# Substitutions in an antibody Fv designed against UPF0122 protein GX060_08955

The target is UPF0122 protein GX060_08955 from a Bacillota bacterium.

Target sequence (residues unprefixed): MEHFIRVYQLFSFYGQLLTEKQRLAVEWYFGHDLSLAEIASELGISRQAVHDLLKRAEQTLTAYEEKLGLAESYARRQEQLAKLDQLLKQLRDDEADPRWQQVFALLAELSK

Starting Fv (heavy chain H:, light chain L:, each numbered sequentially): VH: QVQLQQPGAELVKPGASVKLSCKASGYTLTRNYIHWVKQRPGHGLEWIGEISLNSGRTNYNEKIQKKATLTADKSSSTAFMQLSSLTSEDSAVYYCARAADYGIMDVWGAGTTVTVSS VL: DILLTQSPAILSVSPGERVSFSCRASQSVEKNLHWYQQRTNGSPRLLIKYVSESVSGIPSRFSGSGSGTDFTLSINSVESEDIANYYCQQLEKYPYTFGSGTKLEIK

Predicted starting complex, target first:
């Protein structure tokens, strides 16, 4: 997985655990494609400080995933739910049974 | 292993415009800024500006902003620089360079030699 | 604009000697100072980033030091392939600027 995509993926799970400046820097750099110089201007700090801020944020996000594994667990759950959905569609013999609607509604909710 | 392809030479008349291209190949990163750098014979390197291939965001050296306009075509991974109202002072080699993570220009094109006959 | 002044303009040394290139900034660029090599008829090539960080594919004989306004690129044992112009560059503030350059010649 590309480094850029990986960092932003971890941010979706652990971004609220970062400092406010870290969250802004990560969102602007990875989400809005701002340059380090542009971010530095917005935060009123040096470009070197933005670079250090992003590196620290990346390290923090990686450390949380190493301990908590939320991104890995979510990916595994989504794969299992996709397999279950496929198996249930293959086993469905009576599409009129109203319990099928409940089954697929639950699968959709669990896939969120 | 990104490579940047630039045409080798452009011959133009004073007062005209020219559009230089920089095509990225071997590209696997989602974040790329393309920088443009001018080098006149016997002179050093002058930064012109940058453009993101992803978003089209631009930043220019204000001292030469009127001369150059940067555009990008994301689908072809190509950056363009249009130079307008050409004079003999615009005769130079123009390089494009890729900056991926953290803004460092780690890959350079071979340069396009622009010659403006006066 | 941040002016980068390189001295001397020309360095002439024998193969195997140690050589140092000086770059001085008109104001602090902290550690956002990078070094490039440009051989005759070639494109610039990144040698050192962030003052002293190594770049993949660059011989270990190249090293850098300094901070703030004063920076040095060093080659601890010059080889004939090192004949080139050397430029420093700052990425701290727009507009990004390059130094005036130092030409390395081998006796």
């Amino acid at each position: 997985m590309e480094h850029f995509i990986r960092v932003y993926q971890l941010f979706s799970f652990y971004g609220q655990l970062l400092t406010e400046k870290q969250r802004l820097a990560v969102e602007w750099y990875f989400g809005h494609d701002l340059s380090l110089a542009e971010i530095a201007s917005e935060l009123g700090i040096s470009r070197q400080a933005v670079h250090d801020l992003l590196k620290r944020a990346e390290q923090t996000l990686t450390a949380y995933e190493e301990k908590l594994g939320l991104a890995e667990s979510y990916a595994r759950r989504q794969e299992q739910l996709a397999k279950l959905d496929q198996l249930l569609k293959q086993l469905r013999d009576d599409e009129a049974d109203p319990r099928w609607q409940q089954v697929f509604a639950l699968l959709a909710e669990l896939s969120k | 292993q990104v490579q940047l392809q630039q045409p080798g030479a452009e011959l133009v008349k004073p007062g005209a415009s020219v559009k230089l291209s920089c095509k990225a190949s071997g590209y696997t990163l989602t974040r790329n800024y393309i920088h443009w750098v001018k080098q006149r014979p016997g002179h050093g390197l002058e930064w012109i500006g940058e453009i993101s291939l992803n978003s089209g965001r631009t930043n220019y050296n204000e001292k030469i902003q009127k001369k150059a306009t940067l555009t990008a075509d994301k689908s072809s991974s190509t950056a363009f620089m249009q130079l307008s109202s050409l004079t003999s002072e615009d005769s130079a080699v123009y390089y494009c360079a890729r900056a991926a993570d953290y803004g460092i220009m780690d890959v350079w094109g071979a340069g396009t030699t622009v010659t403006v006959s006066s | 604009d941040i002016l980068l002044t390189q001295s001397p303009a020309i360095l002439s040394v024998s193969p195997g000697e140690r050589v140092s290139f000086s770059c001085r900034a008109s104001q602090s660029v902290e550690k956002n100072l990078h070094w490039y090599q440009q051989r005759t008829n070639g494109s610039p090539r990144l040698l050192i980033k962030y003052v002293s960080e190594s770049v993949s594919g660059i011989p270990s004989r190249f090293s850098g030091s300094g901070s703030g306004t004063d920076f040095t690129l060093s080659i601890n044992s010059v080889e004939s392939e090192d004949i080139a112009n050397y430029y420093c560059q700052q990425l701290e503030k727009y507009p990004y600027t390059f130094g005036s350059g130092t030409k390395l010649e081998i006796k």

All structures and outcomes are computational predictions, not laboratory measurements.

## 1. H:S52R, H:Y102W, L:L91V

Grafting H:S52R, H:Y102W and L:L91V onto the starting design, the first parent, loosens its predicted grip. In the parent, H:S52 hydrogen-bonds to D33, while the H:Y102 and L:L91 backbones bond to R47. The mutant cannot be placed reliably, so its contacts are unknown and no single substitution can be blamed.

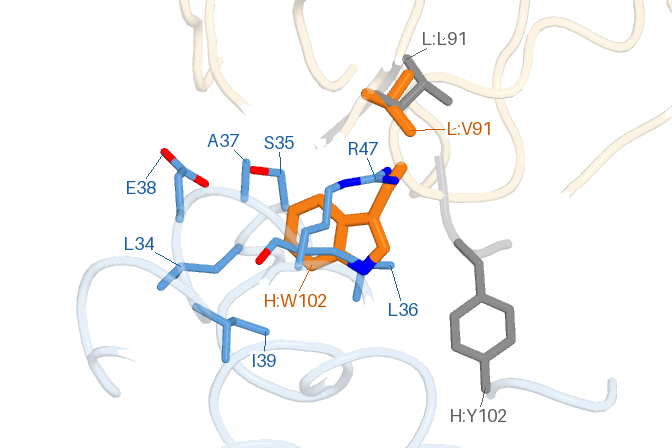
H:Y102W and L:L91V near L36 and R47, overlaid on the parent's pose, with old side chains gray, new ones orange and target residues blue. The close-ups each come from a single predicted structure, whose polar contacts are dashed; a bond that most other predictions lack is treated as absent in the text.

## 2. H:G103Q

When H:G103Q is introduced into CDR-H3, predicted binding is essentially unchanged. Glycine only grazes R47, whereas glutamine rests against S35 and L36 and bonds to the L36 backbone. H:R31 loses a hydrogen bond to Y29 and H:R57 its packing against D33, which may cancel the gain.

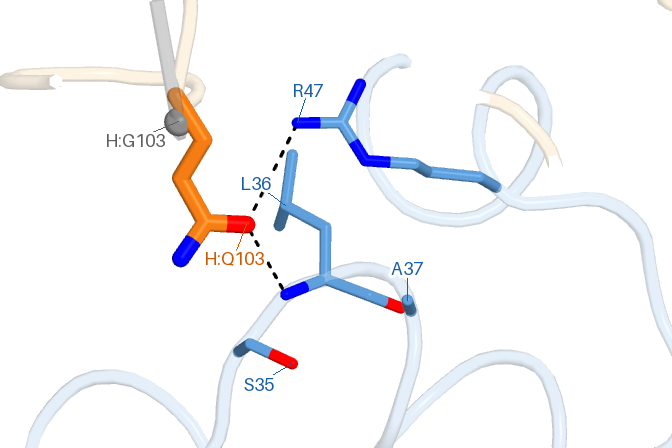
H:G103Q beside S35, L36 and R47.

## 3. H:Y33W, H:A100M, L:N32D

Together, H:Y33W, H:A100M and L:N32D appear to raise predicted affinity, and this mutant becomes the parent. In CDR-L1, L:D32 replaces a neutral hydrogen bond to R47 with a salt bridge, and neighboring L:K31 gains a backbone bond to Q48. H:W33 trades a bond to the D33 backbone for packing against S35, while H:M100 makes no lasting contact. Charge pairing is a plausible cause, but it is not tested alone.

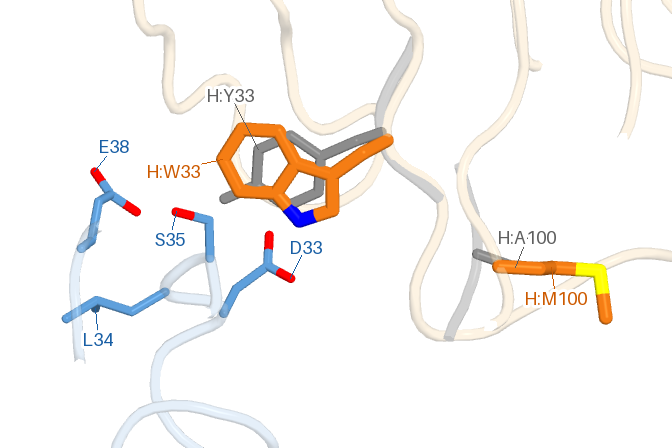
H:Y33W and H:A100M, with D33, L34, S35 and E38.

## 4. H:N54I, L:L91D, L:Y94L

With H:N54I, L:L91D and L:Y94L, the binder is predicted to underperform the parent. Both residues at H:54 merely brush D33. In CDR-L3, L:D91 leaves R47 for a backbone bond to H51 and a salt bridge with K55. L:L94 gives up tyrosine's contacts with S35 and A37 for L36 and R47. Bonds from H:N59 to E38 and H:Y102 to R47 also disappear, suggesting a shifted pose that the new salt bridge cannot repay.

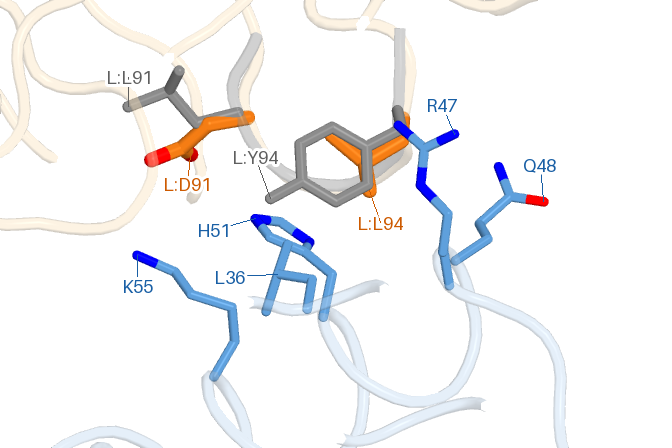
L:Y94L and L:L91D near L36, R47, H51 and K55, with the parent overlaid on the new pose.

## 5. H:T30R

The H:T30R mutant is expected to bind about as well as the parent. This CDR-H1 position exchanges packing against I5 for packing against target residue H3. H:R31 gains contact with D33, while H:N59 loses its bond to E38. The target's N-terminal region seems to accommodate either side chain.

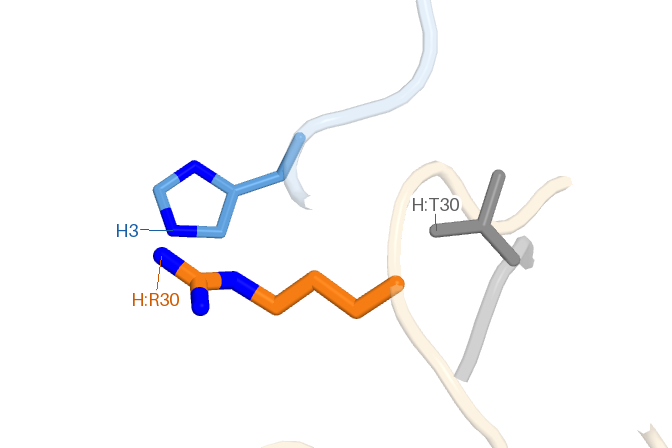
H:T30R beside target residue H3, with the parent overlaid on the new pose.

## 6. H:L29R, H:R31F

H:L29R with H:R31F leaves computed binding level with the parent. H:29 loses only a marginal contact with E2. H:F31 still packs against F4 and Y29 but lacks arginine's salt bridge with D33 and hydrogen bonds to Y29 and L34. Aromatic packing may compensate, as may new bonds from H:S55 to D33 and L:Y50 to R47.

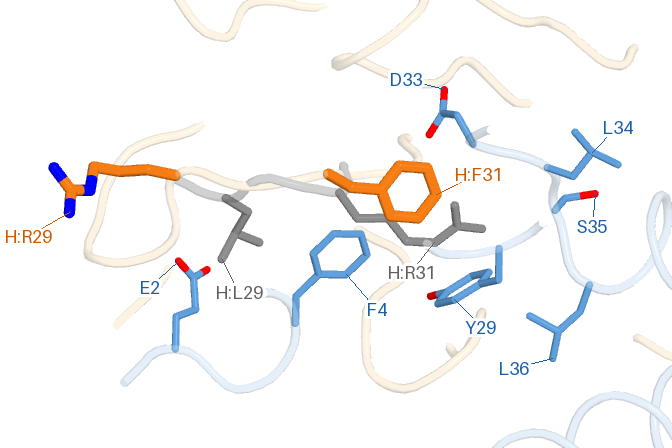
H:R31F and H:L29R, with E2, F4, Y29 and D33.

## 7. H:R57Q

Placing H:R57Q in CDR-H2 loosens the parent's modelled grip. Arginine lies against L34 and forms a salt bridge with E38, whereas the shorter, neutral glutamine only skims these residues, H32 and D33. H:R31 also loses a bond to Y29. This single substitution suggests that the acidic patch favors a long, positive side chain here.

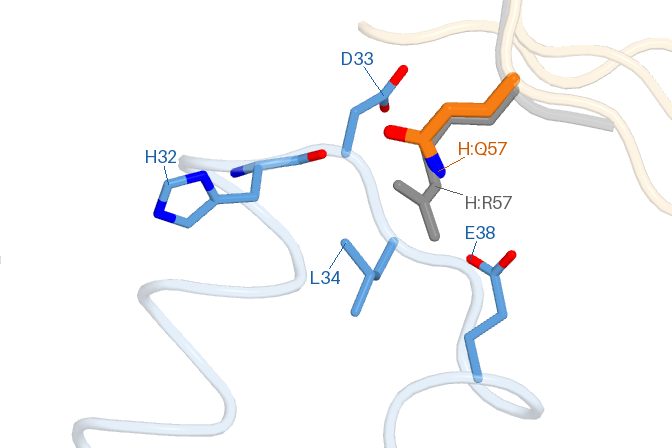
H:R57Q beside H32, D33, L34 and E38.

## 8. H:L29P, H:Y102S

When H:L29P and H:Y102S are introduced, predicted binding improves, and both are carried forward. H:29 remains marginal at E2. In CDR-H3, H:S102 keeps the backbone bond to R47 but sheds tyrosine's bond to E58 and its packing against Y29, L36, H51 and K55. Only L:Y94 gains a contact, with E38, so contacts do not readily explain the improvement. Serine may relieve crowding, or proline may stiffen CDR-H1.

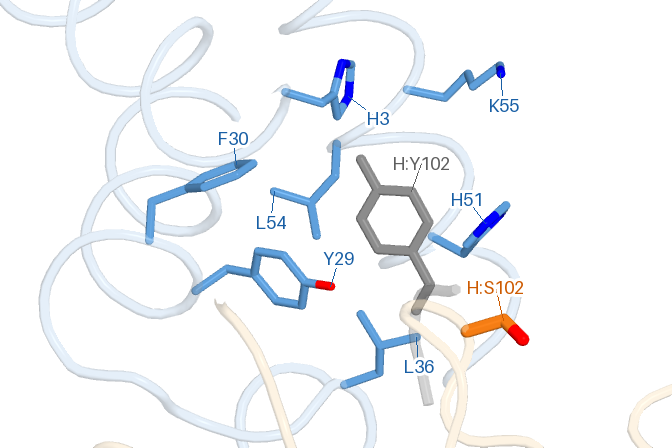
H:Y102S, with Y29, L36, H51 and K55.

## 9. L:Y50I

L:Y50I appears to leave predicted affinity where it was. The CDR-L2 tyrosine hydrogen-bonds to R47, whereas isoleucine has no hydroxyl and makes no persistent contact. That bond seems dispensable, perhaps because R47 has other partners.

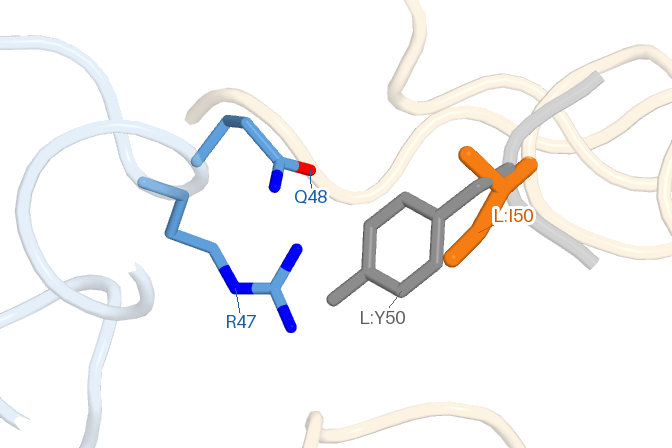
L:Y50I near R47 and Q48.

## 10. H:W33H, L:E92Y

With H:W33H and L:E92Y, the binder is predicted to fall far below the parent. The smaller histidine loses tryptophan's packing against S35, and H:S55 releases D33, although H:N54 and H:R57 gain bonds to it. L:Y92 still contacts S46 but removes a negative charge near R47. Either lost bulk or lost charge could be responsible.

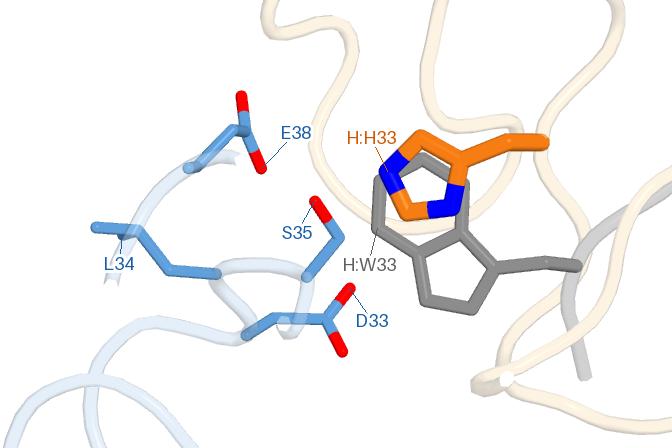
H:W33H beside D33, L34, S35 and E38.

## 11. L:E30S

The L:E30S mutant is expected to bind about as well as the parent. Glutamate's hydrogen bond to S46 gives way to a faint contact with Q48. This CDR-L1 bond evidently adds little, possibly because water can replace it.

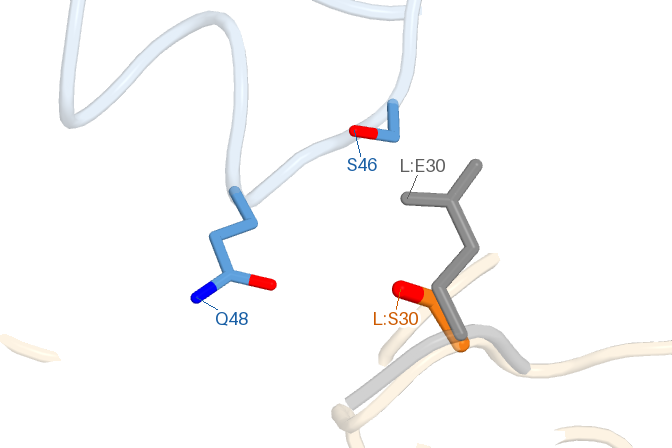
L:E30S near S46 and Q48.

## 12. L:Y50W

L:Y50W raises computed binding and enters the parent. Tryptophan gives up the bond to R47 and packs against Q48 and H51. L:E92 gains a bond to the R47 backbone, although H:W33 loses S35 and L:Y94 loses E38. Since isoleucine brought no gain, the broad indole ring probably helps by covering this helical surface.

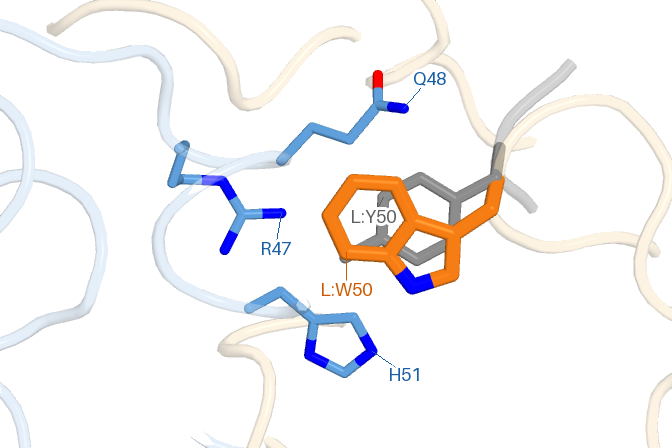
L:Y50W beside R47, Q48 and H51.

## 13. H:N54Y, L:D32G

Grafting H:N54Y and L:D32G onto the parent weakens its predicted hold. H:Y54 turns a glancing contact with D33 into packing, but L:G32 forfeits the salt bridge with R47 and scarcely reaches Q48. The lost charge pair is the likelier cause, despite added packing by H:T30, L:K31 and L:E92.

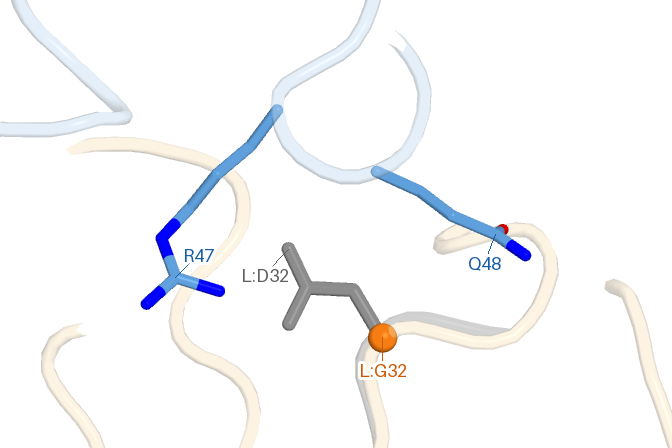
L:D32G near R47 and Q48.

## 14. H:E50D, L:D32P

When H:E50D and L:D32P are introduced, predicted binding is greatly weakened. H:50, in CDR-H2, loses only a slight contact with S35. L:P32 touches R47 but cannot pair with its charge, and L:K31 loses its backbone bond to Q48. L:W50 and H:W33 also lose packing. Proline may distort CDR-L1 as well as removing the salt bridge, though H:E50D could contribute.

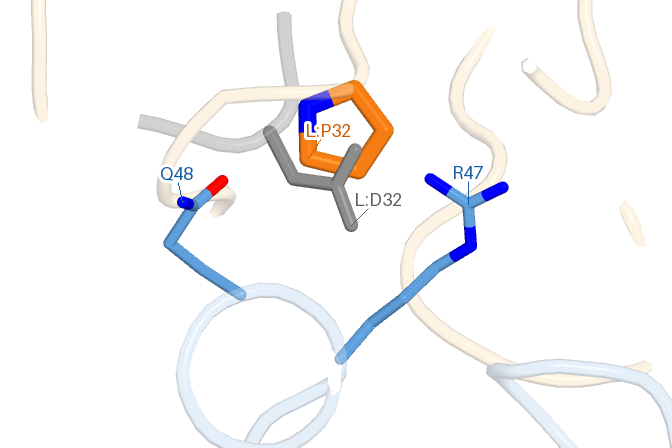
L:D32P near R47 and Q48.

## 15. L:K31Y, L:L91N

L:K31Y and L:L91N appear to leave predicted affinity far lower. L:N91 preserves leucine's packing and backbone bond to R47, but L:Y31 loses the backbone bond to Q48. L:W50 also parts from Q48, and H:D101 loses its backbone bond to Y29. A looser hold on Q48 may matter, as may a polar residue replacing leucine.

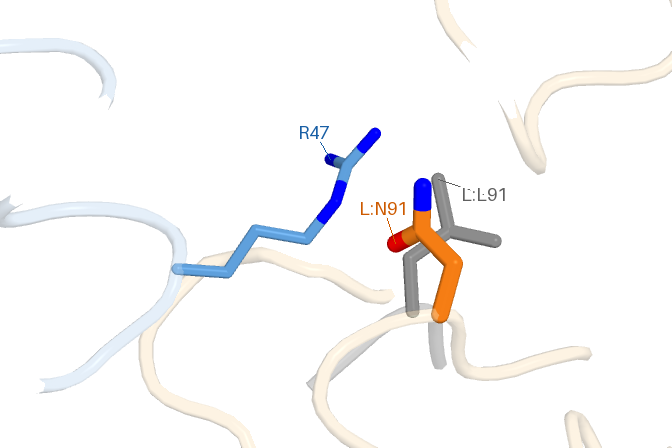
L:L91N beside R47.

## 16. H:N59D, L:Y94R

With H:N59D and L:Y94R, the binder is predicted to underperform the parent. H:N59 hydrogen-bonds to E38, whereas aspartate makes no stable contact, plausibly because like charges repel. L:R94 loses tyrosine's bond to S35 and most of its contact with A37. H:W33 and H:S55 also withdraw from D33.

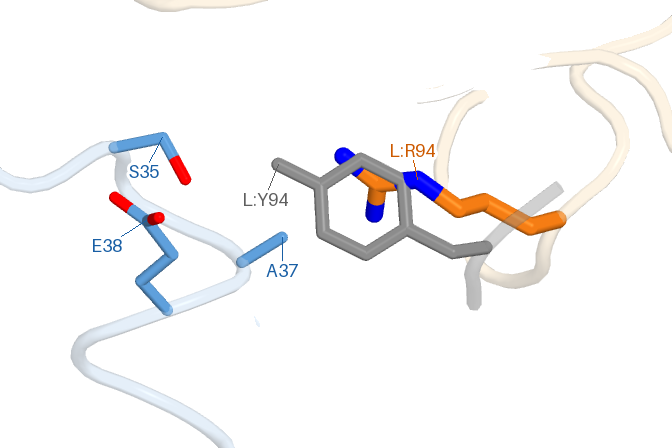
L:Y94R near S35, A37 and E38.

## 17. H:R31I

The H:R31I mutant is expected to bind worse than the parent. Isoleucine packs against F4, Y29 and F30 but loses the salt bridge with D33 and hydrogen bonds to Y29 and L34. Phenylalanine was tolerated without these bonds, albeit alongside H:L29R in an earlier parent. A small branched side chain may replace neither arginine's polar contacts nor a ring's flat surface.

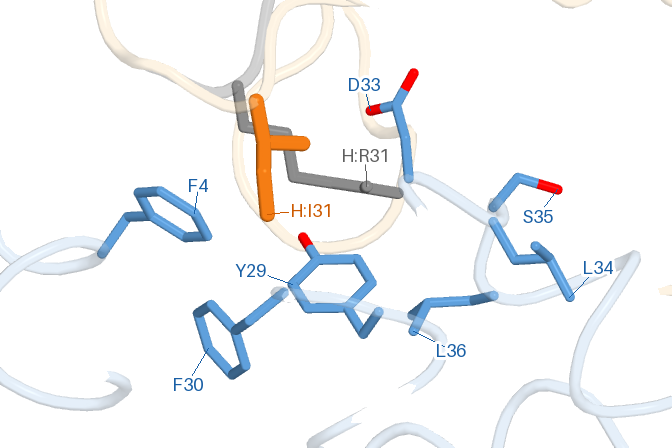
H:R31I among F4, Y29, F30 and D33.

## Final design and what the target favors

The best design is mutant 12, carrying H:L29P, H:Y33W, H:A100M, H:Y102S, L:N32D and L:Y50W. It is predicted to bind far better than the starting Fv, and its interface is modelled with moderate confidence.

Final sequence: VH: QVQLQQPGAELVKPGASVKLSCKASGYTPTRNWIHWVKQRPGHGLEWIGEISLNSGRTNYNEKIQKKATLTADKSSSTAFMQLSSLTSEDSAVYYCARAMDSGIMDVWGAGTTVTVSS VL: DILLTQSPAILSVSPGERVSFSCRASQSVEKDLHWYQQRTNGSPRLLIKWVSESVSGIPSRFSGSGSGTDFTLSINSVESEDIANYYCQQLEKYPYTFGSGTKLEIK

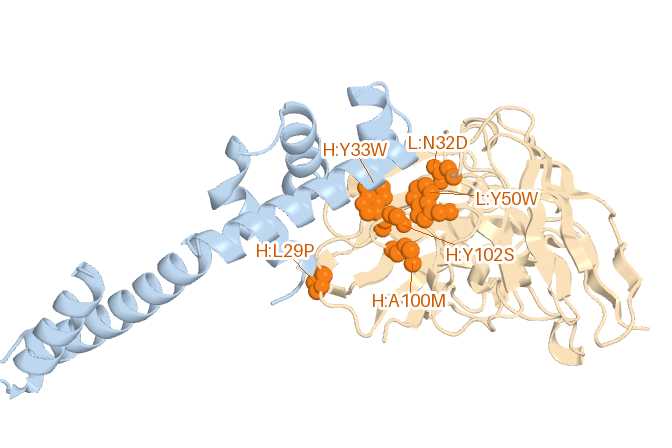
The final complex, with the target pale blue, the binder pale orange and substituted side chains as orange spheres.

The predictions favor charge complementarity at two patches. The acidic D33–E38 stretch takes arginine at H:31 and H:57, and neutral hydrogen-bond donors at H:S52, H:S55 and H:N59. Basic R47 takes aspartate at L:32, supported by backbone bonds from H:S102 and L:L91, while L:E92 and L:K31 bond to R47 and Q48.

Flat side chains complete the interface: L:W50 over Q48 and H51, H:W33 against D33, and L:Y94 at S35 and A37. Of these, only L:W50 is shown to help on its own. A small residue suffices at H:102, and H:30, H:103 and L:30 each tolerate the substitution tried.

The predictions most directly disfavor glutamine at H:57 and isoleucine at H:31. Combined mutants also caution against removing the charge at L:32 or L:92, placing an acid opposite E38, shrinking H:W33, or replacing L:K31, L:L91 or L:Y94. Added contacts alone are a poor guide to predicted improvement.